The target is the Toll/interleukin-1 receptor domain-containing protein of Synechococcus elongatus.

Target sequence: MSYSSLGSIEGSQGNSTRPHWSPARSSVVYTPTEIRALTPIYNSVEKLATLPSLWDVFLCHAWDDRQGAAKKLHDRLEERGLQVWSSKKDVGFGVPLLLSIDEGLANARVGIVLVTPALLHRLPTEGITDKDFSELLARDQIIIIVHETTYEALRNVSPLLASRSGLSTAEDSMSTVAAKIAELFGF

Starting binder sequence: SDEDVTIHIRRRDGRILQINVKYRGLKVAVRFEPDASGRENLVFYLARDNEQTPIGRVPAAEVAAALASDDAAVKRAALAALKEVLEEWLASQ

Predicted complex (target, then binder):
């Protein structure tokens, strides 16, 4: 199935696991849940396509991930062609998480929140609630990626962020996650 | 392409929307924008920190044959144009 689908997905016959923004020659496979989660983001990218935005993607992550998971994801995104800006500041000590995300989206078309055990540890200590996230998420410019944790763990901290499901490195390698994001942009 | 360079073409429905270039550590986005007369230009934006600064432009007509050709031709033309734009921009600093 997976291998033969690569060469034979000639765009034929309502390929229900391939969203319309994914090119027919792509080997990337999406779940129905992923398509539902990413469709609003794709629509936002499309709407913003003519603006002279500064960056394709802002990557928000816990400081402790800056040399590990966040760097790996950043490099995979750049390998796919995306121009990525990562936060330079320690989230939760010098710059509140919501302010960091808001600043990132002022300068990028899409924001990625890399949810790791380190980030989950920080969220409760910042006192951030679902109400604080609601306005930001309504912009349909945020992609959640869980890495080395689960959406269930995220739900225990923020049900709203968990309900906006995105991607997981338990299901896909970071390279595959990066490819899915790049395809939203037409890369 | 034997240098430390990467070039990616952003397309939608066959049209080139943007060309992202990383060259000698610099990140440049190349976008298509009409000038006052309605003629398309490739506008080069240097991406640094949290900003993208326009550093130059060339008429799309000067590279039209390459833009209508394969990806390799597009990439070669974009890089050649970028090198000229960068040289002029650096001289103006």
């Amino acid at each position: 199935m997976s291998y033969s689908s690569l060469g034979s997905i000639e765009g034929s016959q309502g390929n229900s696991t391939r969203p319309h923004w994914s090119p027919a020659r792509s080997s990337v496979v999406y779940t129905p849940t992923e398509i539902r989660a990413l469709t609003p983001i794709y629509n936002s990218v499309e709407k913003l396509a003519t603006l002279p935005s500064l960056w394709d993607v802002f990557l928000c992550h816990a400081w402790d991930d800056r040399q590990g998971a966040a760097k790996k994801l950043h490099d995979r995104l750049e390998e796919r062609g995306l121009q990525v800006w990562s936060s330079k500041k320690d989230v939760g000590f010098g710059v509140p998480l919501l302010l960091s995300i808001d600043e990132g989206l002022a300068n990028a078309r899409v924001g990625i929140v890399l949810v790791t055990p380190a980030l989950l540890h920080r969220l409760p200590t910042e006192g951030i609630t679902d109400k604080d996230f609601s306005e930001l998420l309504a912009r349909d410019q945020i992609i959640i990626i869980v890495h080395e944790t689960t959406y269930e763990a995220l739900r225990n901290v923020s049900p709203l962020l968990a309900s906006r499901s995105g991607l997981s490195t338990a299901e896909d390698s970071m390279s595959t996650v990066a490819a899915k994001i790049a395809e939203l942009f037409g890369f | 392409s034997d240098e430390d360079v990467t070039i990616h073409i952003r397309r939608r429905d066959g049209r080139i929307l943007q060309i992202n270039v990383k060259y000698r550590g610099l990140k440049v986005a190349v976008r298509f924008e009409p000038d006052a007369s309605g003629r398309e230009n490739l506008v080069f934006y240097l991406a640094r920190d949290n900003e993208q600064t326009p550093i130059g432009r060339v008429p799309a007509a000067e590279v039209a044959a390459a833009l209508a050709s394969d990806d390799a031709a597009v990439k070669r033309a974009a890089l050649a144009a970028l090198k000229e734009v960068l040289e002029e921009w650096l001289a103006s600093q």

Every structure and binding outcome here is a computed prediction, not a measurement.

## Mutant 1

In the starting binder, the first parent, Arg10 rests on target Phe185, Gly186 and Phe187 near the like-charged Arg109, and Asp49 forms a salt bridge with target Lys88. What does R10W + D49L do?

The pair is predicted to be harmless, with no real gain, so the parent stays. Trp10 reaches a largely hydrophobic patch including target Val45 and Ala49, while Leu49 loses the salt bridge. A gain and a loss may cancel.

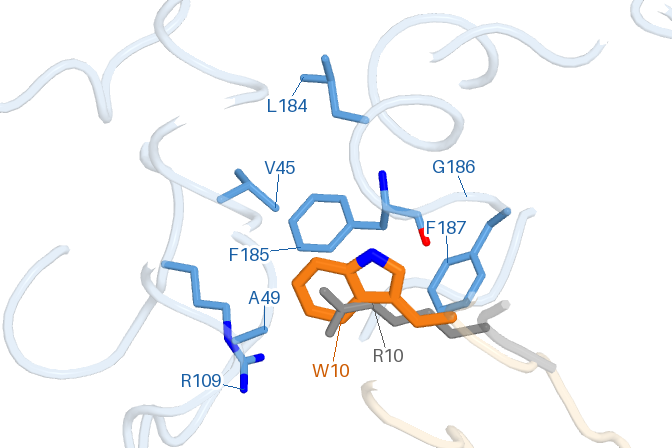
R10W beside target Val45, Ala49, Arg109 and Phe185, with the old side chain gray, the new one orange and target residues blue. Here and below, any dashes link polar atoms that lie close in one sampled model; a bond that most other predictions lack is treated as absent in the text.

## Mutant 2

Binder Asn20 hydrogen-bonds to target Asp56 and the Gly81 backbone and packs against Gln83 and Phe187. Binder Lys27 pairs with target Glu78. How does N20T + K27S fare?

It is predicted to be harmful and is dropped. Thr20 keeps only Gly81, Ser27 loses the salt bridge, and binder Val28 loses its backbone bond to target Gln83. Both replacements may be too short to reach the old partners.

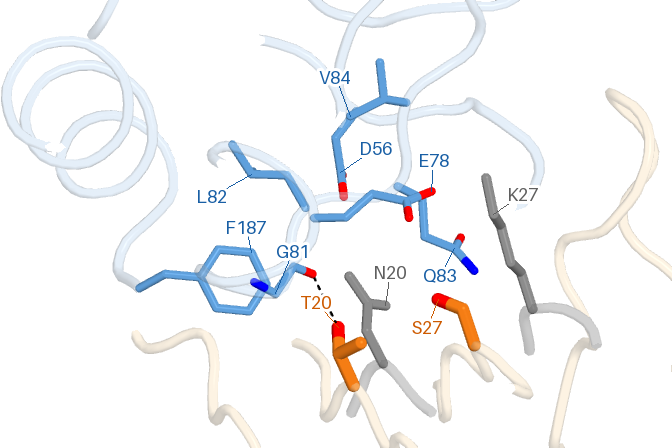
N20T + K27S near target Asp56, Glu78, Gly81 and Gln83.

## Mutant 3

Binder Asn20 bonds to target Asp56 and Gly81, while binder Gln52 touches target Ser53 and hydrogen-bonds to Gln83. What follows from N20V + Q52I?

The prediction is very harmful, with no reliable binding arrangement, so the parent stands. Neither new side chain can hydrogen-bond, which plausibly matters on this polar surface.

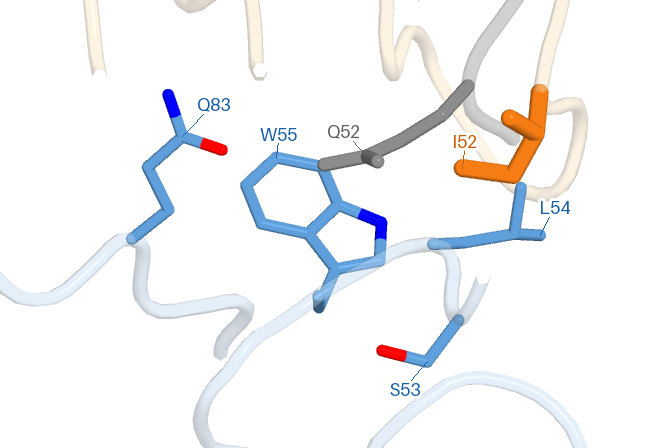
Q52I overlaid on the parent's pose, near target Ser53, Trp55 and Gln83.

## Mutant 4

Binder Ala47 touches target Trp55, and binder Asp49 pairs with target Lys88. What about A47K + D49E?

These mutations are predicted to be helpful, and the mutant becomes the parent. Lys47 lies against target Leu54 and Trp55 and bonds to the Ser53 and Leu54 backbone. Glu49 keeps the salt bridge, meets target Trp85 and bonds through its backbone to Trp55. Longer reach probably helps, though the credit cannot be divided.

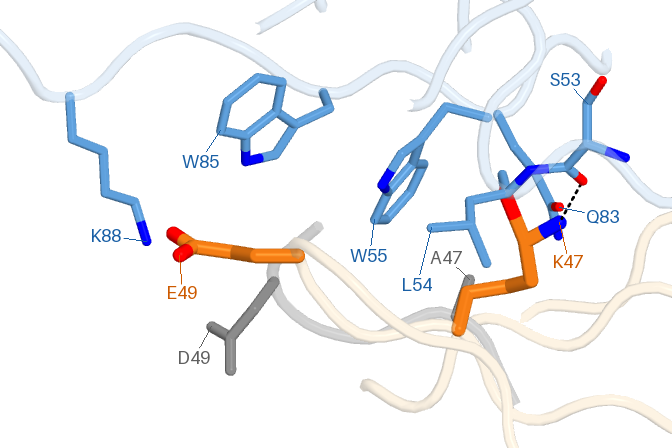
A47K + D49E beside target Ser53, Leu54, Trp55, Trp85 and Lys88.

## Mutant 5

Binder His8 bonds to the target's Glu79 backbone and lies against Arg80, Gly81 and Phe187. Binder Lys27 contacts target Trp55 and Glu78. How does H8R + K27R compare?

It is predicted to be very harmful and is discarded. Both arginines keep similar contacts, but binder Arg12 loses backbone bonds to target Glu183 and Leu184, and binder Glu49 loses its bond to Trp55. A positive charge beside target Arg80 may be unfavorable.

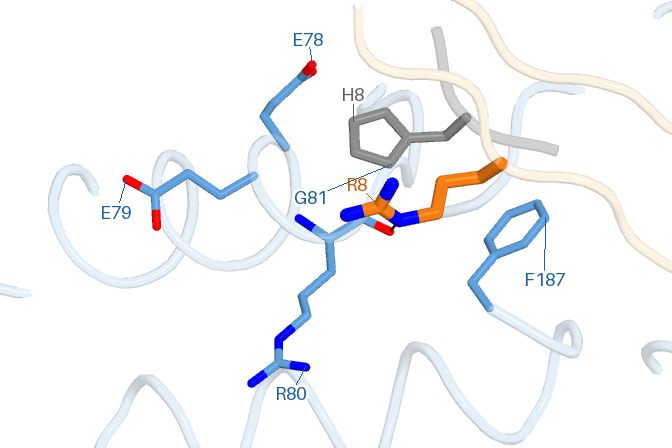
H8R near target Glu79, Arg80, Gly81 and Phe187.

## Mutant 6

Binder Arg12 forms a salt bridge with target Glu46, touches Tyr42 and bonds to the Glu183 and Leu184 backbone. Binder Arg48 only grazes target Trp55. What does R12Y + R48L bring?

A very harmful result is predicted, with no dependable placement, and the parent remains. Losing the charge that pairs with Glu46 is a likely cause, though R48L may contribute.

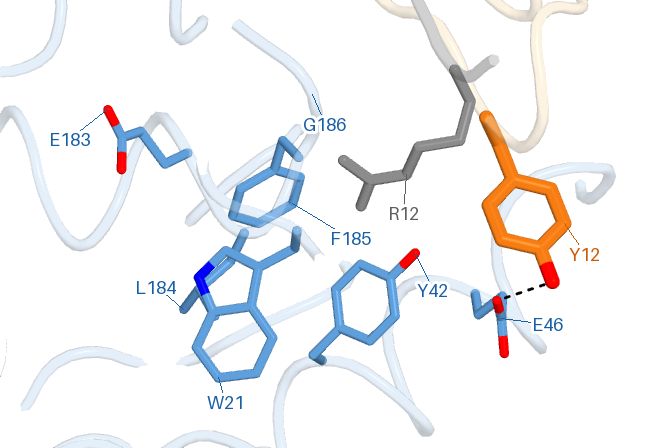
R12Y near target Tyr42, Glu46, Glu183 and Leu184.

## Mutant 7

Binder Arg31 contacts target Pro52 and Ser53 near Arg109, and binder Glu49 contacts target Trp55, Trp85 and Lys88. What is the effect of R31K + E49K?

The change is predicted to be harmless, but without a gain it is not kept. Lys31 just brushes Ser53, and Lys49 retains only the backbone bond to Trp55. The Lys88 salt bridge therefore seems dispensable.

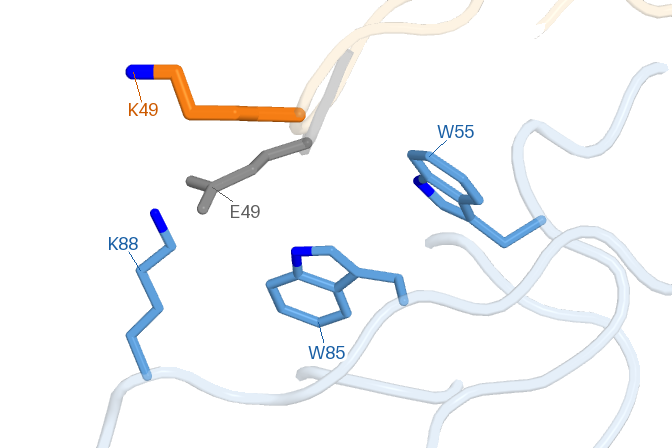
E49K beside target Trp55, Trp85 and Lys88.

## Mutant 8

Binder His8 sits against target Glu79 through Gly81 and Phe187, and binder Glu49 against Trp55, Trp85 and Lys88. Where does H8R + E49D lead?

This mutant is predicted to be very harmful and is set aside. Arg8 keeps histidine's contacts, but Asp49 makes no lasting ones, and binder Arg11 and Arg12 lose bonds to the target backbone. H8R is shared with mutant 5, casting suspicion on it without isolating it.

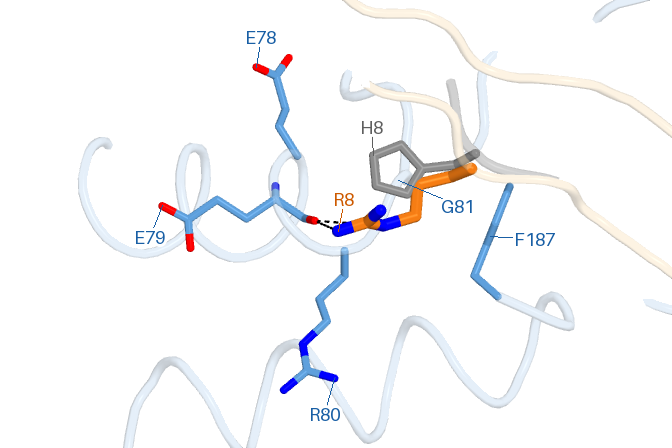
H8R beside target Glu79, Arg80, Gly81 and Phe187.

## Mutant 9

Binder His8 bonds to target Glu79 and packs against Arg80, Gly81 and Phe187. Binder Arg10 touches target Phe185 and Phe187 near Arg109. How does H8Y + R10W do?

Together they are predicted to be helpful, giving a new parent. Tyr8 keeps the packing without the hydrogen bond. Trp10 covers target Val45, Ala49, Arg109 and Phe185 through Phe187, retaining a bond to the Phe185 backbone. Burying this patch and removing charge repulsion probably help, although R10W brought no net gain alongside D49L.

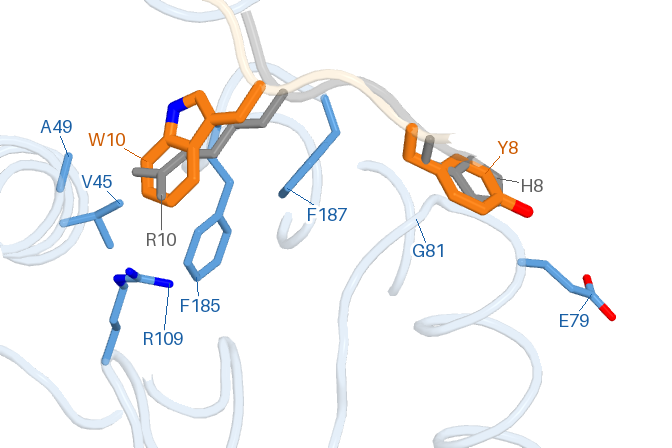
H8Y + R10W among target Val45, Ala49, Gly81, Arg109, Phe185 and Phe187.

## Mutant 10

Binder Arg11 lightly touches target Gly186, and binder Asn20 bonds to target Asp56 and Gly81. What happens with R11K + N20P?

It is predicted to be very harmful, leaving no credible complex, and is rejected. Proline cannot supply asparagine's hydrogen bonds and may distort the strand. This fits the other Asn20 replacements, though each had a companion mutation.

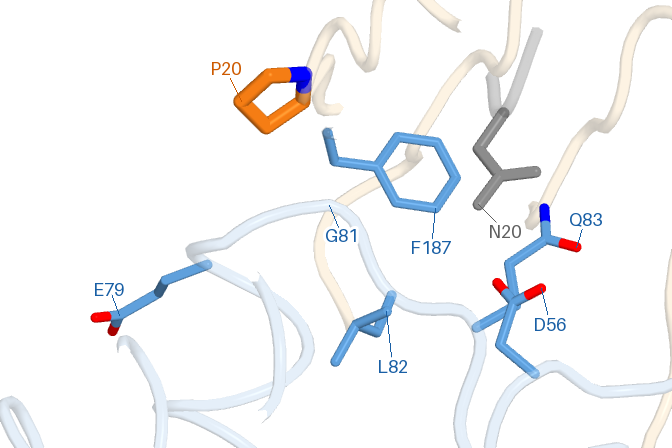
N20P overlaid on the parent's pose, near target Asp56, Gly81, Gln83 and Phe187.

## Mutant 11

Binder Leu17 and Arg48 make only glancing contact with target Ala49 and Trp55, respectively. What comes of L17Y + R48K?

The pair is predicted to be very harmful, with no trustworthy pose, so the parent is retained. Such faint contacts do not explain the result.

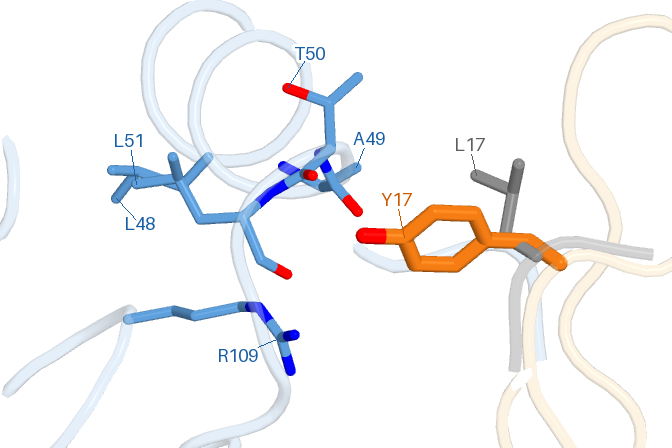
L17Y overlaid on the parent's pose, near target Leu48, Ala49 and Arg109.

## Mutant 12

Binder Tyr8 packs against target Arg80, Gly81 and Phe187, and binder Trp10 covers the patch around target Val45 and Phe185. How does Y8P + W10R turn out?

Very harmful is the prediction: no convincing complex forms, and the mutant is dropped. Both rings are gone, and since earlier parents tolerated Arg10, proline disrupting the strand is a likely contributor.

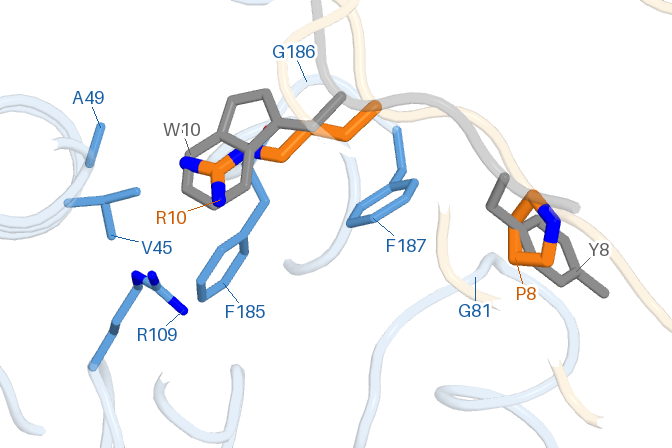
Y8P + W10R near target Val45, Ala49, Gly81, Arg109 and Phe187.

## Mutant 13

Binder Lys22 pairs with target Glu78, and the backbone of binder Val28 bonds to target Gln83. What does K22L + V28I change?

The mutations are predicted to be harmless, a near tie that leaves the parent in place. Leu22 has no stable target contact, while Ile28 preserves the backbone bond. Binder Lys27 still pairs with Glu78, perhaps making Lys22 redundant.

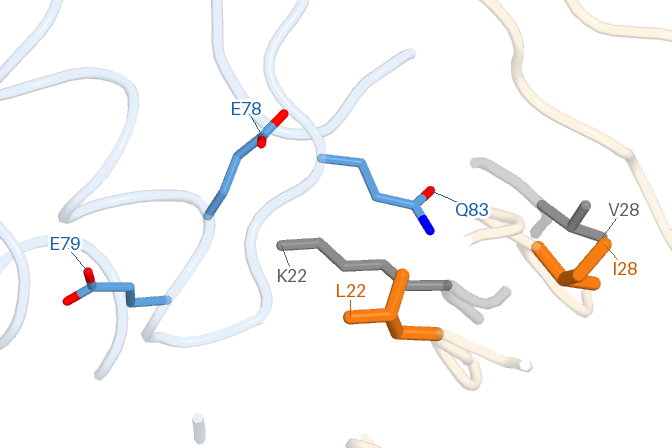
K22L + V28I near target Glu78, Glu79 and Gln83.

## Mutant 14

Binder Ile9 skims target Gly186 and Phe187, and binder Ala29 skims target Gln83. What results from I9P + A29N?

This pair is predicted to be helpful and is carried forward. Both new residues still make little contact. Elsewhere, binder Gln18 trades target Arg109 for the Pro52 backbone, binder Lys47 bonds to target Gln83, and binder Lys22 loses its salt bridge. The benefit may be indirect, through a shift in how the sheet sits.

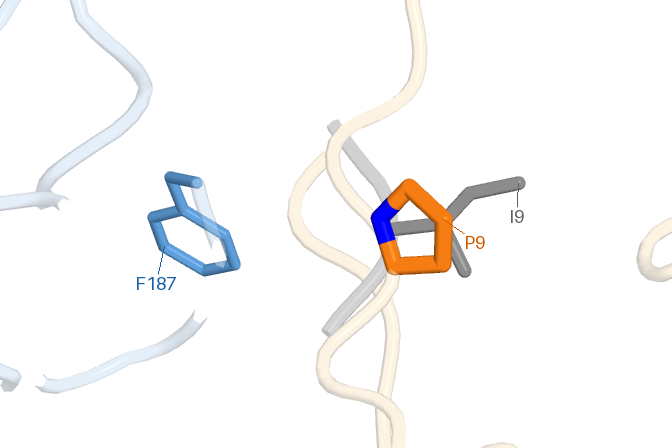
I9P beside target Phe187.

## Mutant 15

Binder Trp10 packs against target Val45, Ala49, Arg109 and Phe185, while binder Leu79 has no persistent target contact. How does W10R + L79I compare?

It is predicted to be harmful, so the parent stays. Arg10 gains a salt bridge with target Glu46 but gives up Val45 and Ala49, and Ile79 remains out of contact. The charge pair apparently cannot replace the ring's packing, though L79I could affect the fold.

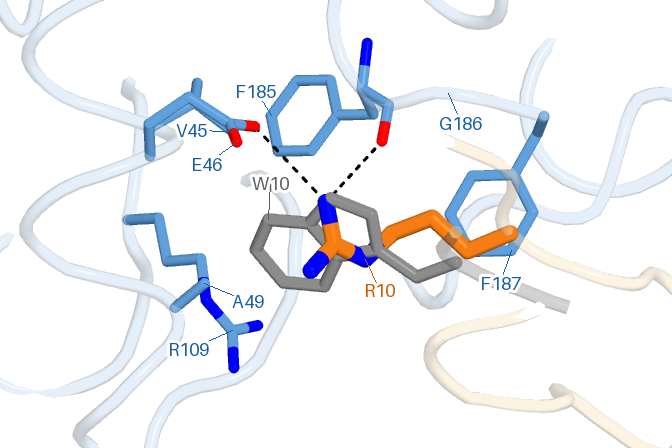
W10R near target Val45, Glu46, Ala49, Arg109 and Phe185.

## What the predictions favor

The best design is mutant 14, carrying H8Y + I9P + R10W + A29N + A47K + D49E. It is predicted to bind far better than the starting binder, with a confidently modelled interface.

Final binder sequence: SDEDVTIYPWRRDGRILQINVKYRGLKVNVRFEPDASGRENLVFYLKRENEQTPIGRVPAAEVAAALASDDAAVKRAALAALKEVLEEWLASQ

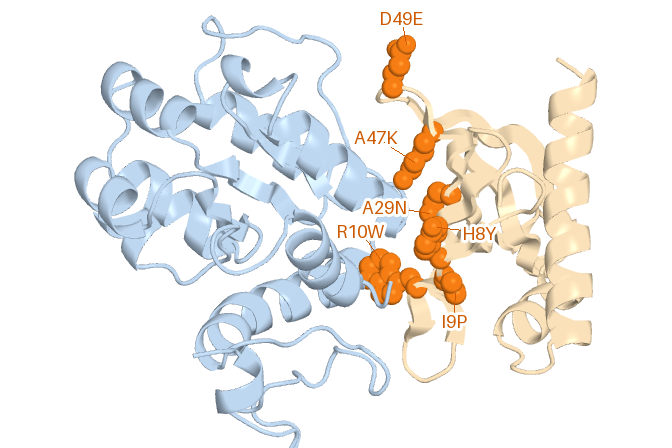
The final complex, with the target pale blue, the binder pale orange and side chains that differ from the start as orange spheres.

Although no mutation was tested alone, the predictions favor aromatic rings on the binder's first strand: Tyr8 against target Arg80, Gly81 and Phe187, and Trp10 over Val45, Ala49, Arg109 and Phe185. They favor positive binder side chains facing target glutamates, with Arg12 at Glu46 and Lys27 at Glu78. Binder Asn20 supplies hydrogen bonds to target Asp56 and Gly81, while long binder Lys47 reaches target Trp55 and Gln83, a glutamine also held by the binder's backbone at position 28.

Salt bridges from binder positions 22 and 49 appear optional. The predictions argue against arginine or proline at position 8, against replacing Arg12 or Asn20, and against shortening Lys27. Lightly touching positions also need care, since mutants altering Leu17 or Arg48 fare very poorly in the models.